# Editing a minibinder against a gammaproteobacterial NTP-binding protein

The target is an NTP-binding protein from Gammaproteobacteria: MNGQFRAFEVRRNDPQTIAVVGDIDVHSVLLARREGEALLCEMEKACEVDLIDLGQAGSVVMSMLLCWMRLANAKSVELSIVNAPQRFSELCRASGLDRVLFGKRR

The starting minibinder is: NEPLYNLRQLIRSFARAIERALGSSSKNVDSEDLIELADEFFDFHSDRLDKMKEEAKSEEEKKEIEEVKKEAEEARKEVIKKLKENQ

Every structure and binding outcome described here is a computational prediction, not a measurement.

## Step 1: L37V

L37, on the binder's second helix, rests against target L30 and S63. Shortening it to valine is disfavored by the calculation, so the starting design stays. The variant has no reliable placement on the target. Valine branches close to the backbone and may lack the reach to fill leucine's space.

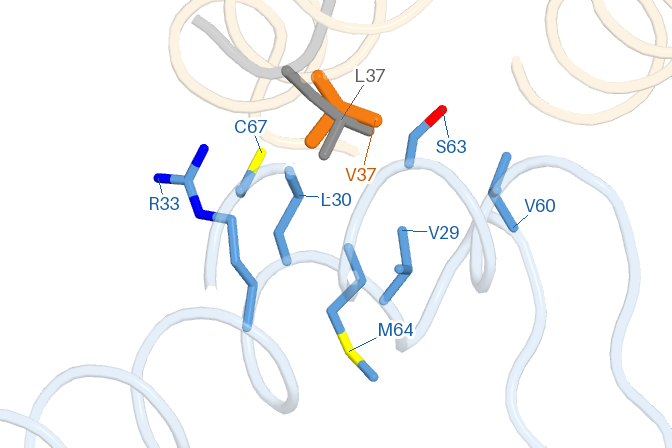
L37V near target L30, S63 and M64, with the old side chain gray, the new one orange and target residues blue. Here and below, any dashes link polar atoms that lie close in one sampled model; the text follows the consensus of the predictions, so the two can differ.

## Step 2: F14K

Lysine replaces F14, a first-helix residue that lies against target S63. By the model, this variant is less likely to bind, and it is set aside. No dependable complex emerges, possibly because a charged group is costly to bury where an uncharged ring sat.

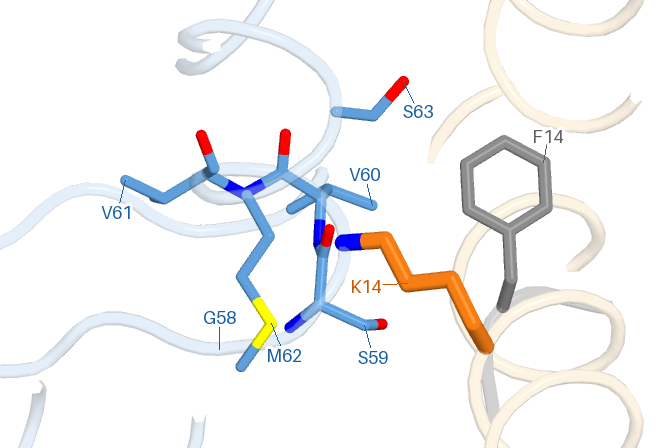
F14K, laid onto the earlier design's pose, near target S59, V60 and S63.

## Step 3: D33F and E40R

Two acids on the binder's second helix change together. D33 touches target L30 and forms a salt bridge, a pairing of opposite charges, with target R34. E40 touches target C67 and pairs with target R70.

The calculation disfavors the combination, and neither edit is kept. The binder's position becomes uncertain. Removing both acids and adding a positive charge opposite target arginines is a plausible cause, though the two effects cannot be separated.

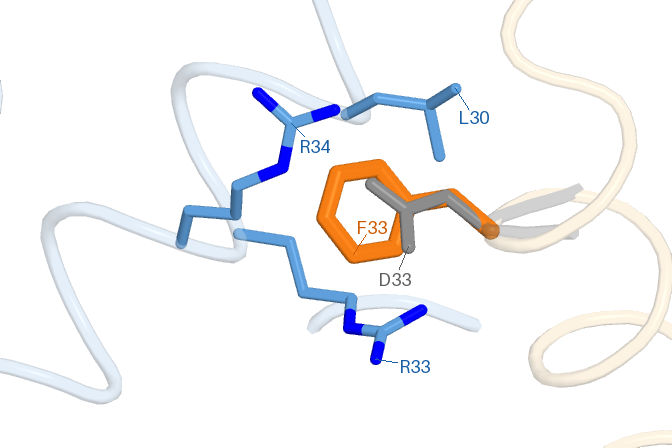
D33F, laid onto the earlier design's pose, with target L30, R33 and R34.

## Step 4: S24N

Binder S24, on the first helix, only grazes target H27. Changing it to asparagine leaves the prediction about the same, and serine stays. N24 makes the same glancing contact, which suggests that neither small polar residue contributes much here.

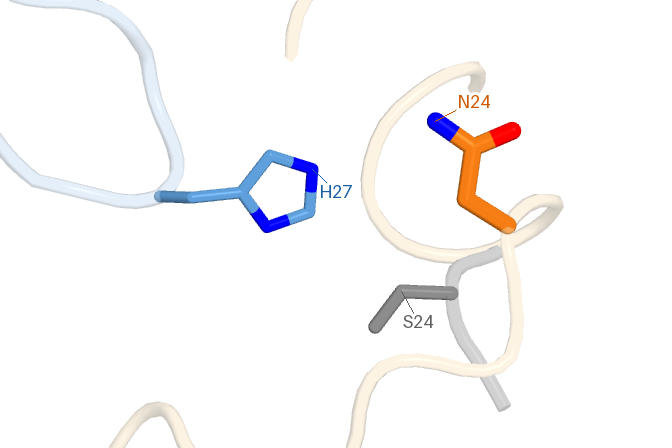
S24N beside target H27.

## Step 5: L10I

L10, on the binder's first helix, sits against target S95 and L97. Its isomer isoleucine is strongly favored by the calculation, and this variant becomes the best design so far.

I10 meets target A94 and S95. Contacts also appear elsewhere: binder L7 with target S95, binder F14 with target S59, and binder F44 with target G96. The two isomers are similarly hydrophobic, so shape is the likely explanation. Moving the branch point may let both helices settle more closely against the target.

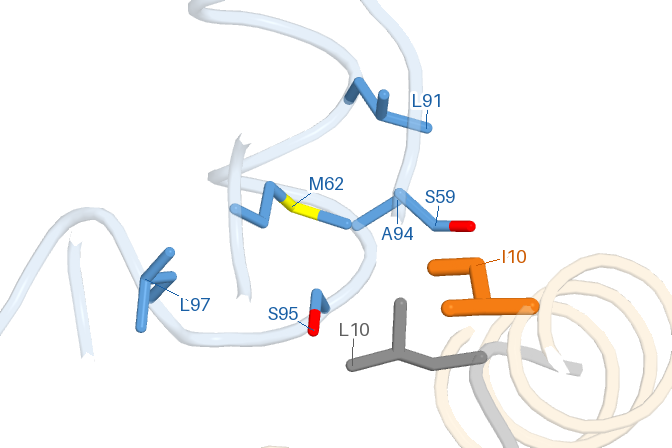
L10I among target L91, A94, S95 and L97.

## Step 6: K51E

This edit reverses the charge of K51, a second-helix residue with no lasting target contact. The change is predicted to stabilize the complex and is carried forward with L10I. E51 forms a salt bridge with target R99, and binder H45 gains contact with target S95. The benefit probably comes from offering the arginine an opposite charge.

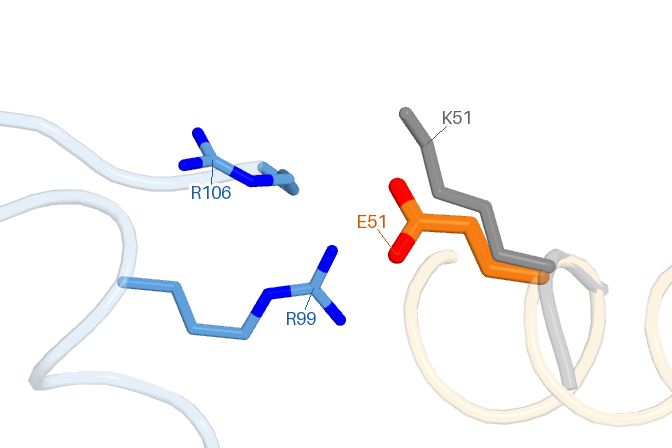
K51E with target R99 and R106.

## Step 7: I18L and L37A

In the best design so far, first-helix I18 brushes target V26, while binder L37 lies against target S63 and M64. With leucine at 18 and alanine at 37, the design is much less likely to bind, by the model, and both edits are dropped.

L18 sits against target V26 and binder F41 gains contact with target S63, but A37 only skims target R33, S63 and C67. Lost packing at 37 would fit the valine result, although I18L may share the responsibility.

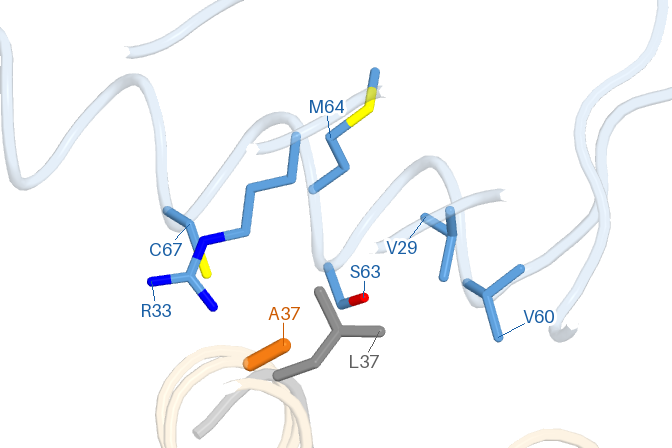
L37A near target R33, S63, M64 and C67.

## Step 8: N28S and L37Y

Binder N28, a loop residue with no consistent target partner, becomes serine. L37, against target S63 and M64, becomes tyrosine. The pair is predicted to destabilize the complex greatly and is discarded. The model cannot place this variant with confidence. Tyrosine's ring may be too bulky for the site, but an effect of the loop edit cannot be excluded.

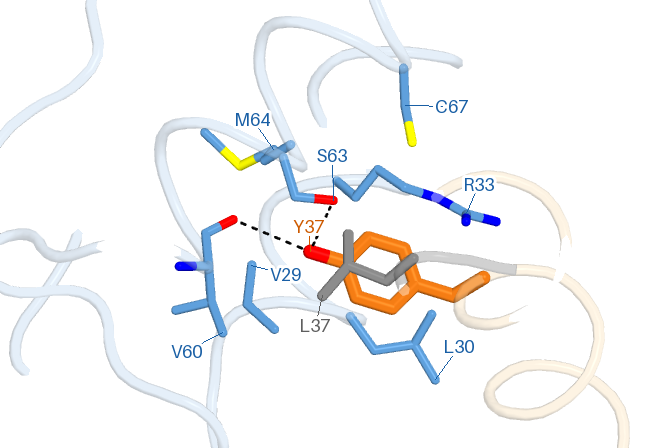
L37Y amid target L30, V60, S63 and M64.

## Step 9: D30E

D30, in a binder loop, forms a salt bridge with target R34. Lengthening it to glutamate makes little difference to the calculation, so aspartate remains. E30 rests against target L30 instead of pairing with the arginine, perhaps trading one modest interaction for another.

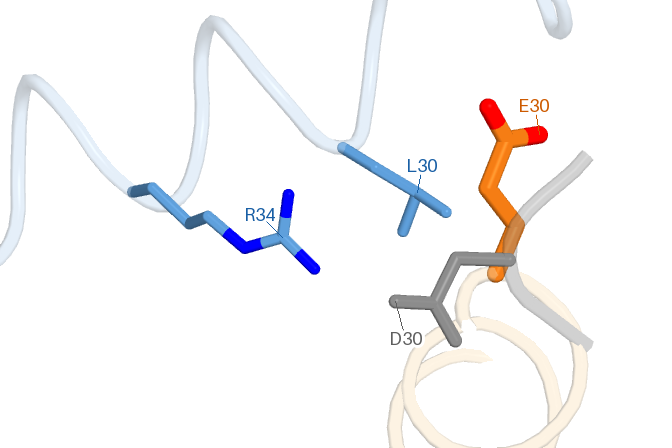
D30E with target L30 and R34.

## Step 10: F41Y

This edit adds a hydroxyl to F41, a second-helix residue in light contact with target S59, S63 and L66. The calculation strongly disfavors it, and phenylalanine stays. No trustworthy arrangement of the complex remains. The light contacts alone do not explain so large an effect, but the hydroxyl may lack room or a hydrogen-bond partner.

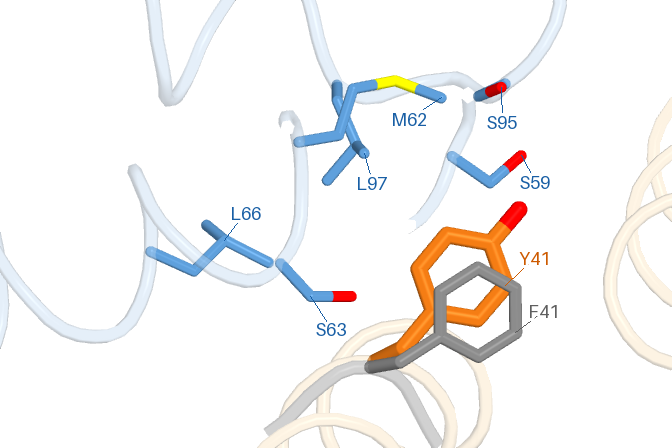
F41Y near target S59, M62, S63 and L66.

## Step 11: I10R

Arginine replaces binder I10, which nestles against target L91, A94 and S95 in the best design so far. Binding becomes far less likely, by the model, and isoleucine is retained. The variant has no well-defined position on the target. A site that distinguishes leucine from isoleucine probably cannot accommodate a long, charged side chain.

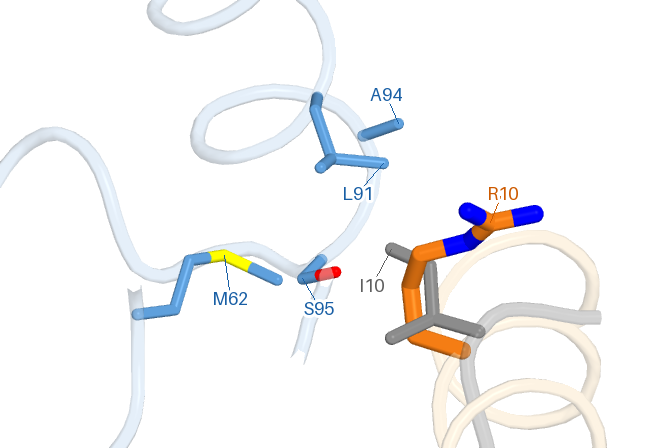
I10R among target M62, L91, A94 and S95.

## Step 12: F14T and A21I

On the first helix, F14 contacts target S59 and V60, and A21 contacts target V26. The first shrinks to threonine while the second grows to isoleucine. Predicted binding is essentially unchanged, and neither edit is adopted.

T14 touches target S59 and hydrogen-bonds to it, while I21 reaches target V26, V29 and L30. However, binder D30 loses its salt bridge with target R34, and binder L37 loses contact with target M64. The gains and losses may cancel.

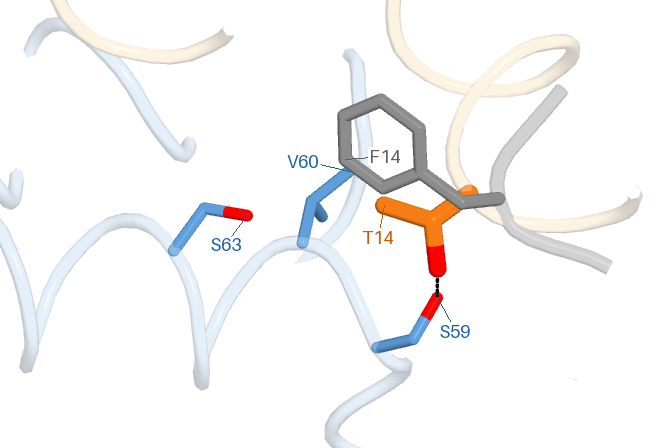
F14T with target S59, V60 and S63.

## Step 13: E36L

E36, on the second helix, forms a salt bridge with target R33. Leucine in its place is neither favored nor disfavored by the calculation, so E36 stays. L36 hardly reaches the arginine, but binder D33 now pairs with it, which may compensate. Binder L37 also exchanges its contact with target M64 for one with target V60.

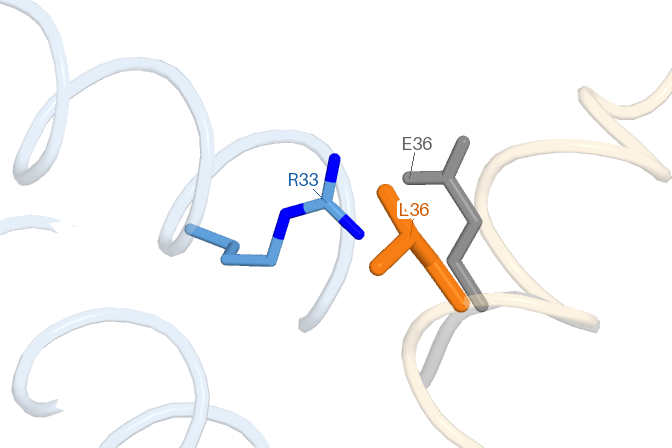
E36L beside target R33.

## Step 14: E36H

The same glutamate, paired with target R33, now becomes histidine. The modelled complex is about as stable as before, and the edit is not kept. H36 grazes target R33 and C67, and binder L37 loses target M64. Binder D33 again takes over the salt bridge, suggesting that a neighboring acid can cover for E36.

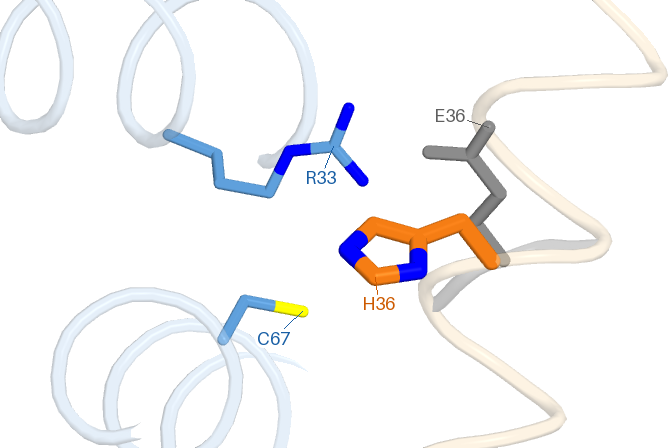
E36H with target R33 and C67.

## Step 15: L37F

Phenylalanine replaces binder L37 at its contact with target S63 and M64. The edit is predicted to destabilize the complex severely, so leucine stays. The model finds no convincing placement for the variant. Because phenylalanine is also hydrophobic, the likely problem is its larger, rigid ring. Together with the valine result, this points to a narrow tolerance for size and shape.

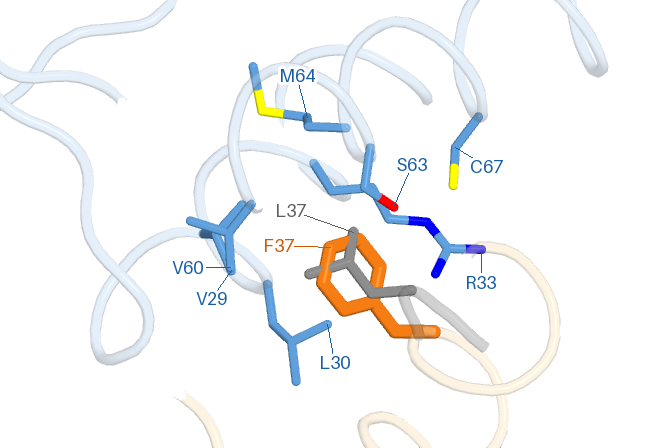
L37F amid target L30, V60, S63 and M64.

## Step 16: A21L and E40A

Binder A21, which touches target V26, grows to leucine. Binder E40, which lies against target C67 and R70 and forms a salt bridge with the latter, shrinks to alanine. The calculation favors the pair, and both edits join the best design so far.

L21 covers target V26 and H27, while A40 still touches target R70 without the salt bridge. Broader contact with the target loop may help, and binder D43, which pairs with target R70 in this design, may make E40 dispensable. Neither edit is tested alone, so neither can take the credit.

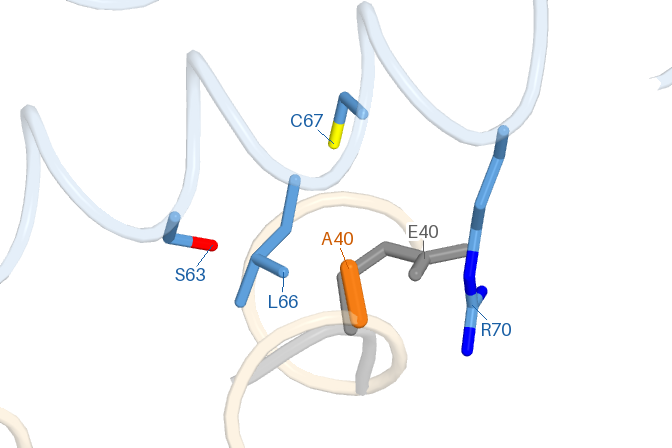
E40A near target S63, L66, C67 and R70.

## Step 17: D33E

Binder D33 touches target L30, makes a backbone hydrogen bond to target R33 and pairs with target R34. With glutamate here, the design is about as likely to bind, by the model, and aspartate is retained. E33 keeps these interactions and adds packing against target R34. Either acid seems able to serve this patch.

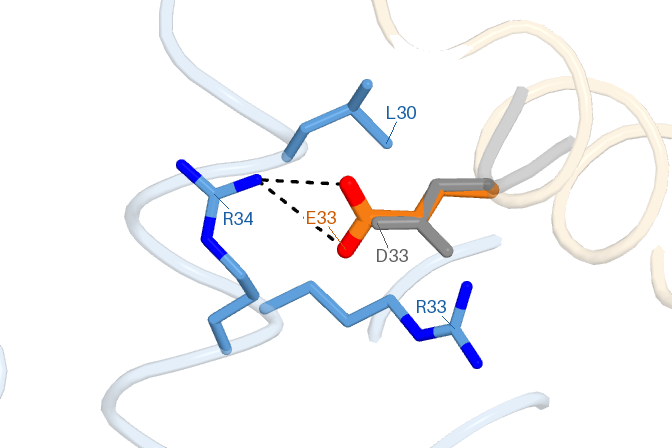
D33E with target L30, R33 and R34.

## Step 18: L7I and D33E

L7, on the first helix against target S95, becomes isoleucine. Binder D33, facing target L30, R33 and R34, again becomes glutamate. The calculation shows no clear preference, and neither edit is carried forward. I7 only brushes target A94 and S95, while E33 behaves as it does alone. The leucine-to-isoleucine swap that matters at position 10 appears to do little here, perhaps because the fit is looser.

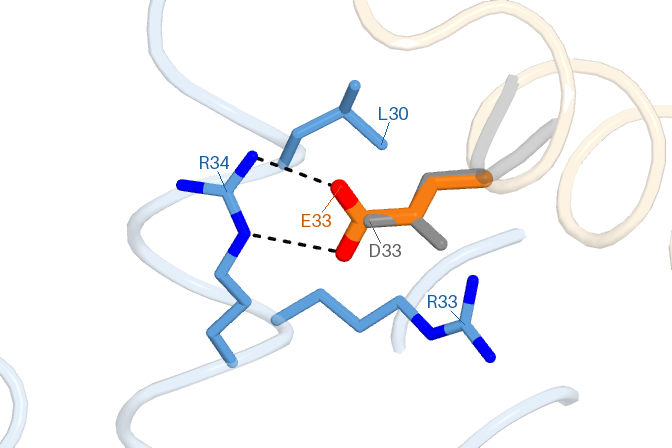
D33E, made alongside L7I, near target L30, R33 and R34.

## The resulting design

The best design overall carries L10I, A21L, E40A and K51E: NEPLYNLRQIIRSFARAIERLLGSSSKNVDSEDLIELADAFFDFHSDRLDEMKEEAKSEEEKKEIEEVKKEAEEARKEVIKKLKENQ

It is strongly favored by the calculation over the starting design, and its interface is predicted with confidence.

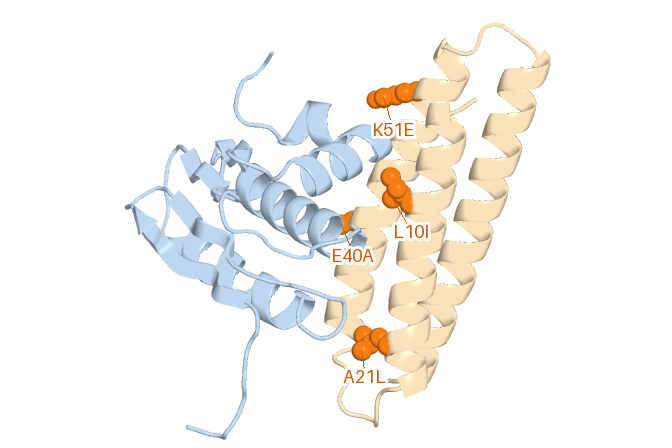
The whole final complex, with the target pale blue, the binder pale orange and the side chains that differ from the start as orange spheres.

## What this target wants from a binder

The predictions favor closely fitted hydrophobic side chains on two binder helices. The clearest preferences are isoleucine at 10, against target L91, A94 and S95, and leucine at 37, against target S63 and M64. Phenylalanine is preferred over tyrosine at 41. Binder F14 meets target S59 and V60, although threonine is tolerated there alongside A21I. Binder L21, against target V26 and H27, is favored in combination with alanine at 40. Binder F44 covers target L66, G96, L97 and V100, and binder H45 hydrogen-bonds to target S95, but no edit tests either.

Around this core, the predictions favor acids facing the target's arginines: binder D33 with target R34, binder E36 with target R33, binder D43 with target R70, and binder E51 with target R99. An individual salt bridge appears expendable when a nearby acid serves the same arginine.

The calculations argue against positive charge at binder positions 10 and 14, smaller or aromatic residues at 37, a ring hydroxyl at 41, and the combination of D33F and E40R.